Biochemist: The target is the REDY-like protein HapK: MLIFALFNLKPGVSVEAYEAWAKESDLPTVNALPSIASFRVFRTTGVLGSDAPPPFGYIEVLDVKDMEQFGADVSAAAMQEVAAAFQGMVEVTFLTTEELEA

The starting minibinder is: SEFDEKVERLLDYLEKAIEGAIYSAILIVAPIAEKLRKGKIKSKEIKERAIKLIDEGIEKLKKEMPGEEGKKAIEELKKLKEYVKSQ

Backbone model:
Amino acid sequence: MLIFALFNLKPGVSVEAYEAWAKESDLPTVNALPSIASFRVFRTTGVLGSDAPPPFGYIEVLDVKDMEQFGADVSAAAMQEVAAAFQGMVEVTFLTTEELEA
Amino acid sequence: SEFDEKVERLLDYLEKAIEGAIYSAILIVAPIAEKLRKGKIKSKEIKERAIKLIDEGIEKLKKEMPGEEGKKAIEELKKLKEYVKSQ
Repeated sequence: MLIFALFNLKPGVSVEAYEAWAKESDLPTVNALPSIASFRVFRTTGVLGSDAPPPFGYIEVLDVKDMEQFGADVSAAAMQEVAAAFQGMVEVTFLTTEELEA
Repeated sequence: SEFDEKVERLLDYLEKAIEGAIYSAILIVAPIAEKLRKGKIKSKEIKERAIKLIDEGIEKLKKEMPGEEGKKAIEELKKLKEYVKSQ
């Protein structure tokens, strides 16, 4: 299952501080989880065909290959610490998805 | 049953997450909801435990995340609660 996180930084949170933390902590920790096929973080740069600001500053894509193991992984102490840091820096909406197939 | 045992393990993870970072608890809603789409809880005790843990998560969200983000997370937990009740 792909889980998407659509988020903005909270007021007063530095872009540099968030991105440094994401590169040093979030990305390595989540990508090391047994349940995760891949975890990627994107900074939005604009709306195609418009100069309007994007509705979210960032997008995370979490590719979960084992949903039962995912429950165990996110409940673990290292993930709890990463989740707490993320919670302190962002306002996020998590989206679960079902892939459409032809 | 094996189904009930797997649900109970996911509830163990939910309980641990509620004690820690509430975003971890929100993320665990996904594996629980997916499991419940594949079968039904047969044990009354497991259903009651699930409802209790969901209510504890809602109370923690009210205290820790009083804004719009917390309200959205509460709505997701309420949806899961109603799904468990319908089992």

Structural biologist: All structures and binding effects here are computed, not measured.

Biochemist: How does the binder fare with A17Q, A21S and S24N?

Structural biologist: It scores far below the starting sequence. Originally, binder Ala17 in helix 1 grazes target Gln80, while binder Ala21, in the following loop, rests against target Gln80, Ala83 and Ala84. Binder Ser24 in helix 2 hydrogen-bonds to the backbone of target Val74. Larger side chains may crowd this region, but the variant cannot be placed reliably, and no single edit can be blamed.

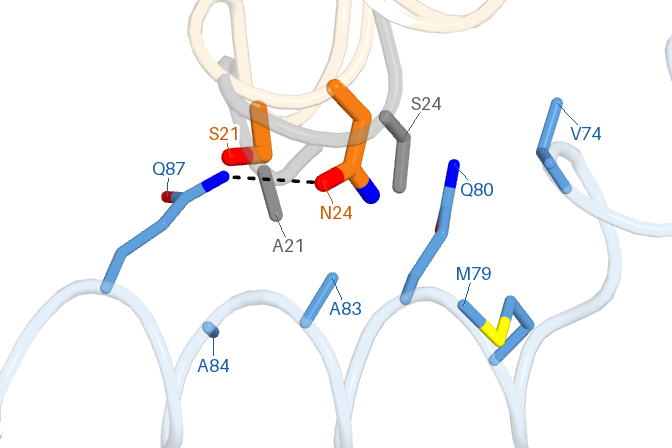
A21S and S24N near target Val74, Gln80, Ala83 and Ala84, with old side chains gray, new ones orange and target residues blue. Each close-up shows one of several predicted models, with close polar atoms joined by dashes; some don't hold up in repeat predictions, and the text doesn't count them.

Biochemist: What about E69Y, in helix 4?

Structural biologist: That edit is expected to hurt. Binder Glu69 lies against target Glu91 and hydrogen-bonds to the backbone of target Val92. A bulky aromatic ring may fit this strand poorly, though the variant's binding geometry is uncertain.

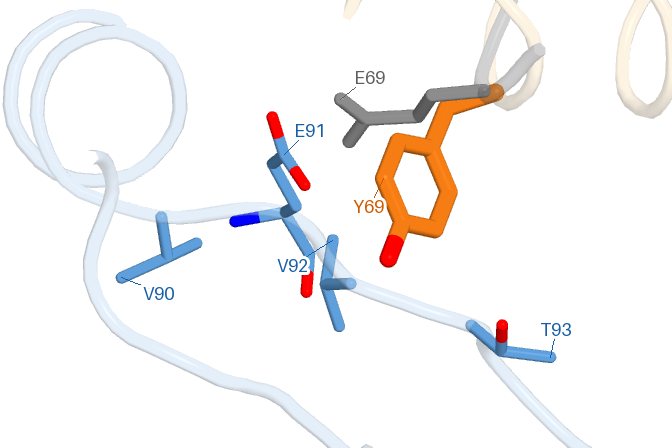
E69Y beside target Val90, Glu91, Val92 and Thr93.

Biochemist: And K6R with Y23F?

Structural biologist: This pair outperforms the start in silico and becomes the parent sequence. In helix 1, binder Lys6 simply touches target Glu68, whereas Arg6 forms a salt bridge with it. In helix 2, binder Phe23 keeps the tyrosine's contacts with target Phe86, Gln87, Val92 and Phe94. Either the charge pairing or the removal of a hydroxyl from a mostly hydrophobic patch could explain the gain.

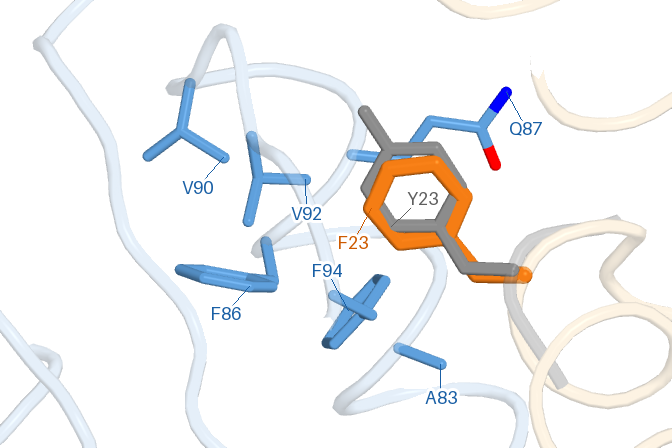
Y23F among target Phe86, Gln87, Val92 and Phe94.

Biochemist: What do R9K, Y13F and G20P do in helix 1?

Structural biologist: They are predicted to impair binding severely, leaving no dependable model of the complex. In the parent sequence, Arg9 has no lasting target contact, Tyr13 covers target Gly71, Ala72 and Ser75, and binder Gly20 skims target Gln80. Proline could distort the helix, although losing the tyrosine hydroxyl may also matter.

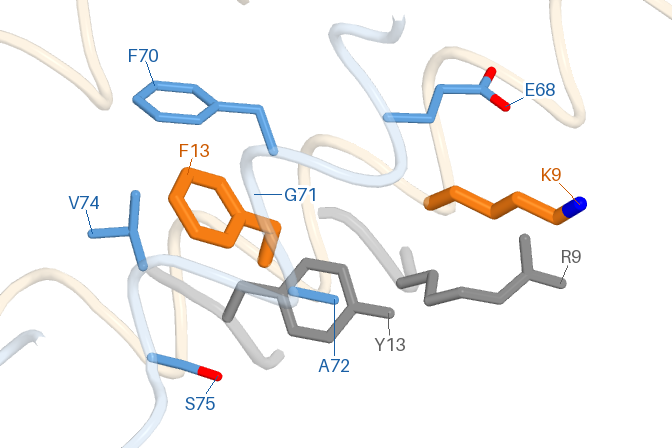
Y13F and R9K with target Glu68, Gly71, Ala72 and Ser75.

Biochemist: How do R6N, A30L and E69Q compare?

Structural biologist: They score far below the parent sequence. Binder Asn6 loses the salt bridge to target Glu68, and binder Gln69 bonds to the target backbone at Val90 instead of Val92. In helix 2, Leu30 meets target Ile3 and Thr96, where alanine makes only light contacts, but binder Pro31 leaves target Phe70. The losses apparently outweigh the added packing.

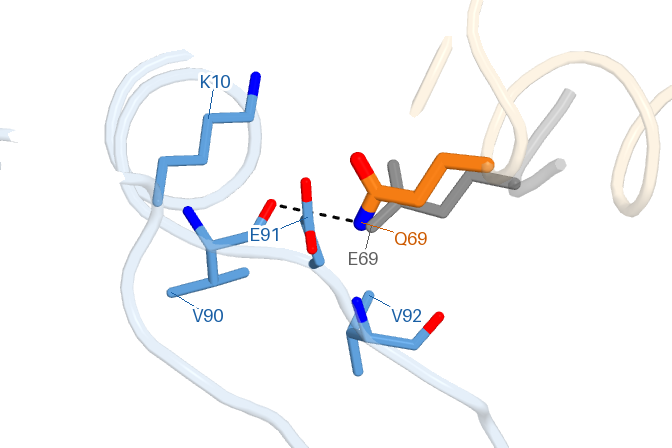
E69Q near target Lys10, Val90, Glu91 and Val92.

Biochemist: What happens with Y13S, I22Q and E69V?

Structural biologist: The variant underperforms badly in silico, and its placement is unresolved. Serine removes the ring covering target Gly71 and Ala72, and valine's side chain cannot hydrogen-bond to the target strand. Binder Ile22, in helix 2, only brushes target Gln87 beforehand. Lost packing is a plausible cause, but the edits cannot be separated.

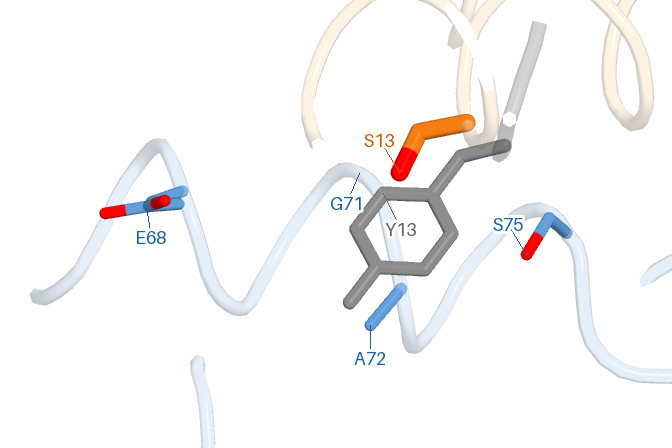
Y13S, overlaid on the earlier design's pose, with target Gly71, Ala72 and Ser75.

Biochemist: And K16T, A21N and P31T?

Structural biologist: Together they are expected to hurt. In helix 1, binder Lys16 touches target Ser75 and makes a backbone hydrogen bond with target Gln80; threonine does neither. Binder Asn21 gains a hydrogen bond to target Gln87 but stops packing against Gln80 and Ala84. In helix 2, binder Thr31 keeps proline's contact with target Met67 but loses Phe70. Thinner packing may be responsible.

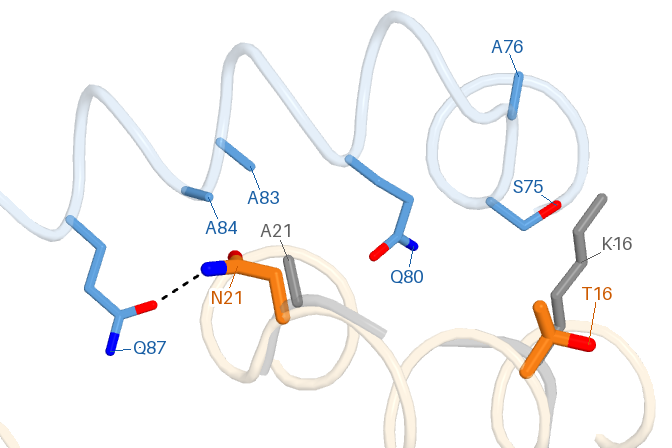
A21N and K16T with target Ser75, Gln80, Ala84 and Gln87.

Biochemist: What does P31W do alone?

Structural biologist: It is predicted to impair binding sharply. Binder Pro31 nestles against target Met67 and Phe70, and tryptophan is probably too large for that space. There is no trustworthy arrangement of the variant to confirm this.

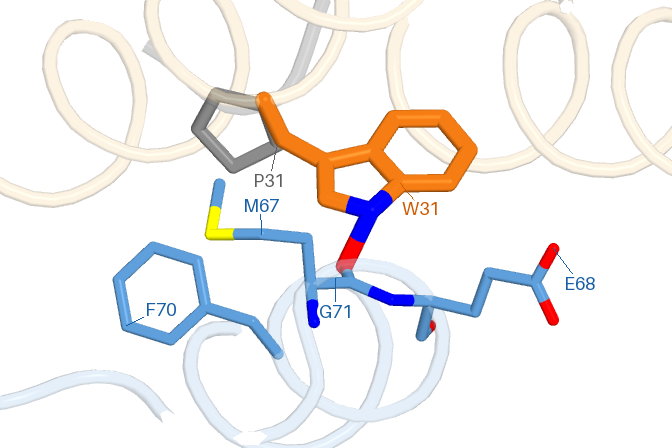
P31W beside target Met67 and Phe70.

Biochemist: How about F23V?

Structural biologist: It scores far above the parent sequence and replaces it. Binder Val23 gives up target Phe86 and Val92, keeps Gln87 and Phe94, and picks up Ala83. Binder Ile22 and Val23 both gain backbone hydrogen bonds with target Gln87, and binder Leu27 reaches target Val74. The smaller side chain may let helix 2 settle differently in this sequence, even though binder Ser24 loses its bond to target Val74.

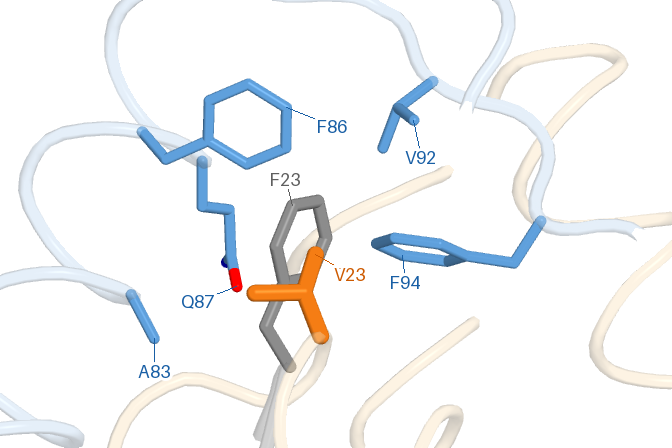
F23V among target Ala83, Phe86, Gln87 and Phe94.

Biochemist: What comes of A21S, I28V and K72L?

Structural biologist: They are predicted to improve binding, and all three carry forward. Binder Ser21 stays against target Ala83 and Ala84 while adding a hydrogen bond to Gln87. Binder Ser24 regains its bond to target Val74, although binder Val23 loses its own to target Gln87. In helix 2, Val28 touches target Val74 more lightly than isoleucine does, and in helix 4, Leu72 grazes target Thr93 just as lysine does. The new hydroxyl may contribute, but its effect is not isolated.

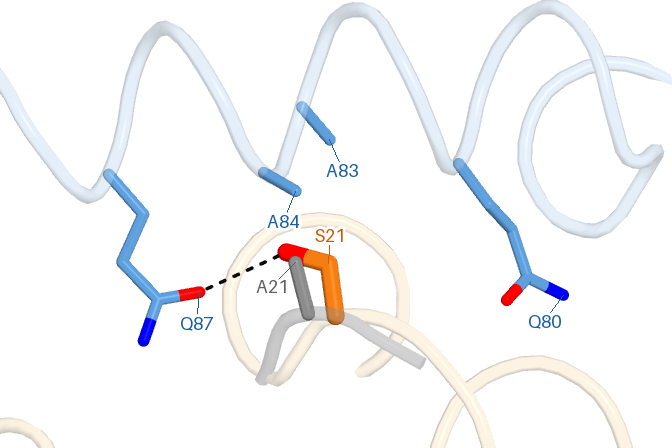
A21S with target Gln80, Ala83, Ala84 and Gln87.

Biochemist: And V28K?

Structural biologist: That underperforms heavily in silico, with no clear docking position. Binder Val28 sits just within reach of target Gly71, Val74 and Ser75. A long, charged side chain probably finds little room there, and none of those residues offers an opposite charge.

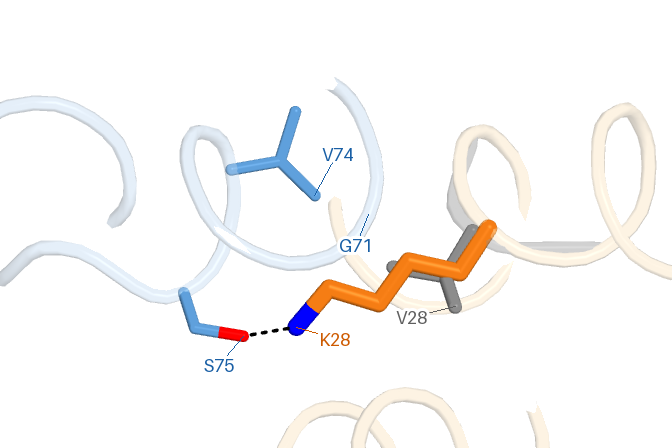
V28K near target Gly71, Val74 and Ser75.

Biochemist: What about V23F with E76S?

Structural biologist: The variant scores about level with the parent sequence, which stays. Binder Phe23 trades target Ala83 for Phe86, Val90 and Val92, while binder position 76 in helix 4 makes no persistent contact either way. Valine's earlier advantage may depend on the surrounding sequence, or E76S may offset a loss. The contacts do not settle it.

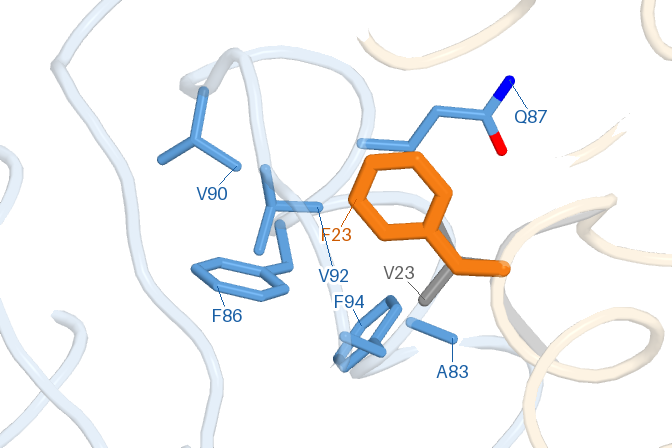
V23F among target Phe86, Val90, Val92 and Phe94.

Biochemist: How do L10F, G20P and E34K fare?

Structural biologist: They are expected to hurt greatly, and the complex cannot be modelled with confidence. Beforehand, binder Leu10 in helix 1 brushes target Glu68, binder Gly20 makes a backbone hydrogen bond with target Gln80, and binder Glu34 in helix 2 leans on target Met67. Proline is again a suspect, but added bulk and a reversed charge accompany it.

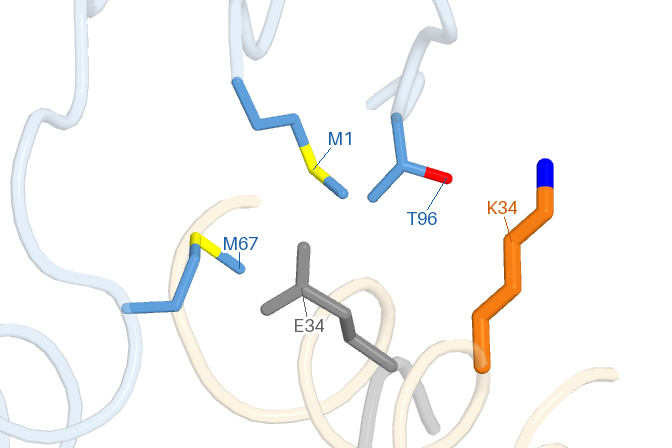
E34K, overlaid on the earlier design's pose, with target Met1, Met67 and Thr96.

Biochemist: And E5R, K35L and E69P?

Structural biologist: Predicted binding is essentially unchanged, so these are not kept. Binder position 5 in helix 1 has no stable target contact before or after. In helix 2, Leu35 loses lysine's salt bridge to target Glu68. Binder Pro69 keeps contact with target Glu91 and Val92 while removing a negative charge close to that glutamate. The lost attraction and relieved repulsion may cancel.

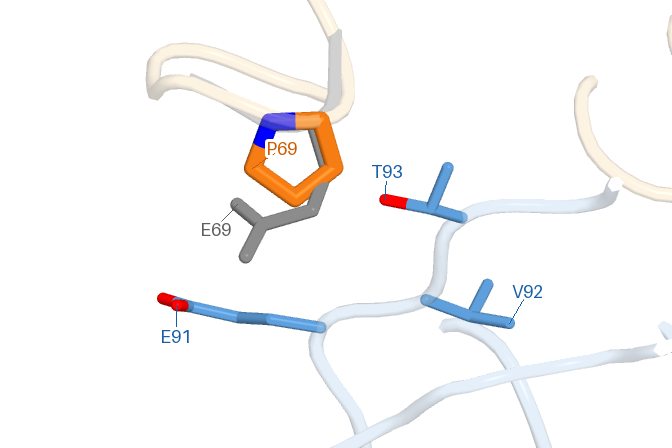
E69P beside target Glu91, Val92 and Thr93.

Biochemist: What do Y13S, A17Q and E69D give?

Structural biologist: They score far below the parent sequence. Each new residue forms a hydrogen bond: Ser13 to the backbone of target Gly71, Gln17 to target Gln80, and Asp69 to the backbone of target Val92. However, the tyrosine packing disappears, as do the bonds from binder Lys16 to target Gln80 and from binder Ser24 to target Val74. The new polar contacts seem a poor exchange.

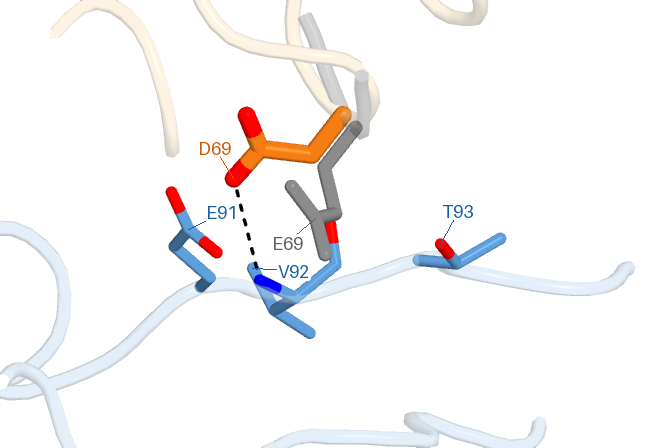
E69D with target Glu91, Val92 and Thr93.

Biochemist: How about Y13M with S21I?

Structural biologist: This pair is predicted to impair binding substantially, and where it would sit is unclear. Methionine replaces the flat ring over target Gly71 and Ala72. Isoleucine lacks serine's hydroxyl for bonding to target Gln87 and may crowd target Ala83 and Ala84. Either edit could be responsible.

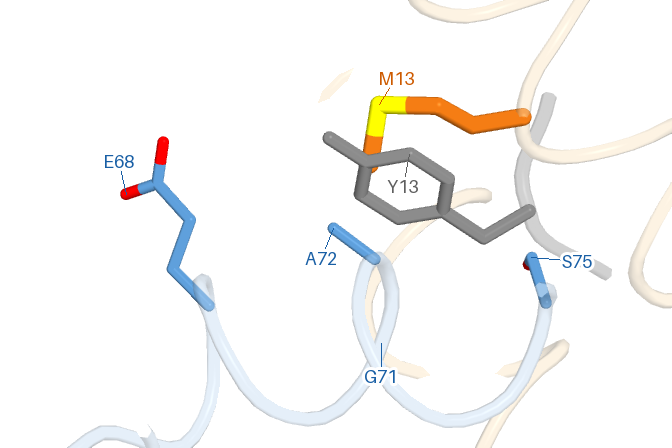
Y13M near target Glu68, Gly71, Ala72 and Ser75.

Biochemist: And A30K with E69T?

Structural biologist: It underperforms by a wide margin in silico, without a reliable binding mode. Binder Ala30 lightly contacts target Ile3, Met67 and Thr96, a largely nonpolar patch that may disfavor lysine. Threonine could also disturb the binder's contact with target Glu91 and Val92.

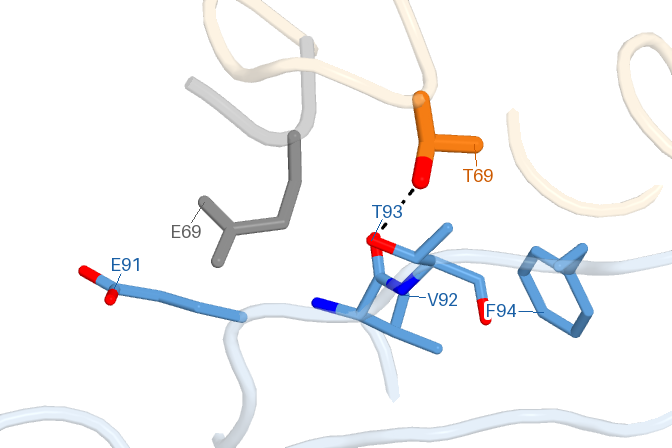
E69T beside target Glu91, Val92, Thr93 and Phe94.

Biochemist: Which design comes out best overall?

Structural biologist: The one carrying K6R, A21S, Y23V, I28V and K72L. It scores far above the start, and its interface is predicted with confidence.

Its sequence is: SEFDERVERLLDYLEKAIEGSIVSAILVVAPIAEKLRKGKIKSKEIKERAIKLIDEGIEKLKKEMPGEEGKLAIEELKKLKEYVKSQ

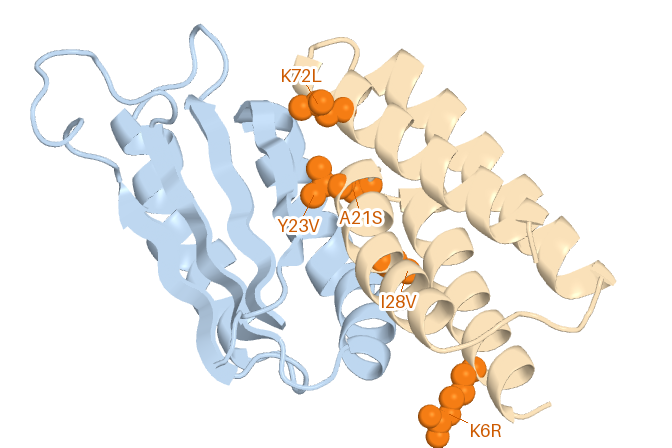
The whole final complex, with the target pale blue, the binder pale orange and side chains that differ from the start as orange spheres.

Biochemist: So what does this target want from a binder?

Structural biologist: The predictions favor compact hydrophobic side chains along helix 2. Binder Val23 meets target Ala83, Gln87 and Phe94, binder Leu27 meets target Phe70, Val74 and Phe94, and binder Pro31 meets target Met67 and Phe70. Valine at 23 is the only gain traced to a single edit, though phenylalanine does about as well in a later combination.

Around that core, they favor positive residues at binder positions 6 and 35 to pair with target Glu68, and tyrosine at 13 over target Gly71 and Ala72. Every replacement of that tyrosine fares poorly, though always alongside other edits. Small polar residues suit binder positions 21 and 24, bonding to target Gln87 and the Val74 backbone. Binder Lys16 and Gly20 add backbone hydrogen bonds with target Gln80, and binder Glu64 in helix 3 bonds to target Gln87.

The clearest things to avoid in the binder are lysine at 28, tryptophan at 31 and tyrosine at 69, each predicted to hurt alone. Glutamine at 17, proline at 20 and larger residues at 21 or 30 are disfavored only in combinations, so those warnings are less certain. Throughout, the predictions favor keeping the existing packing over exchanging it for extra hydrogen bonds.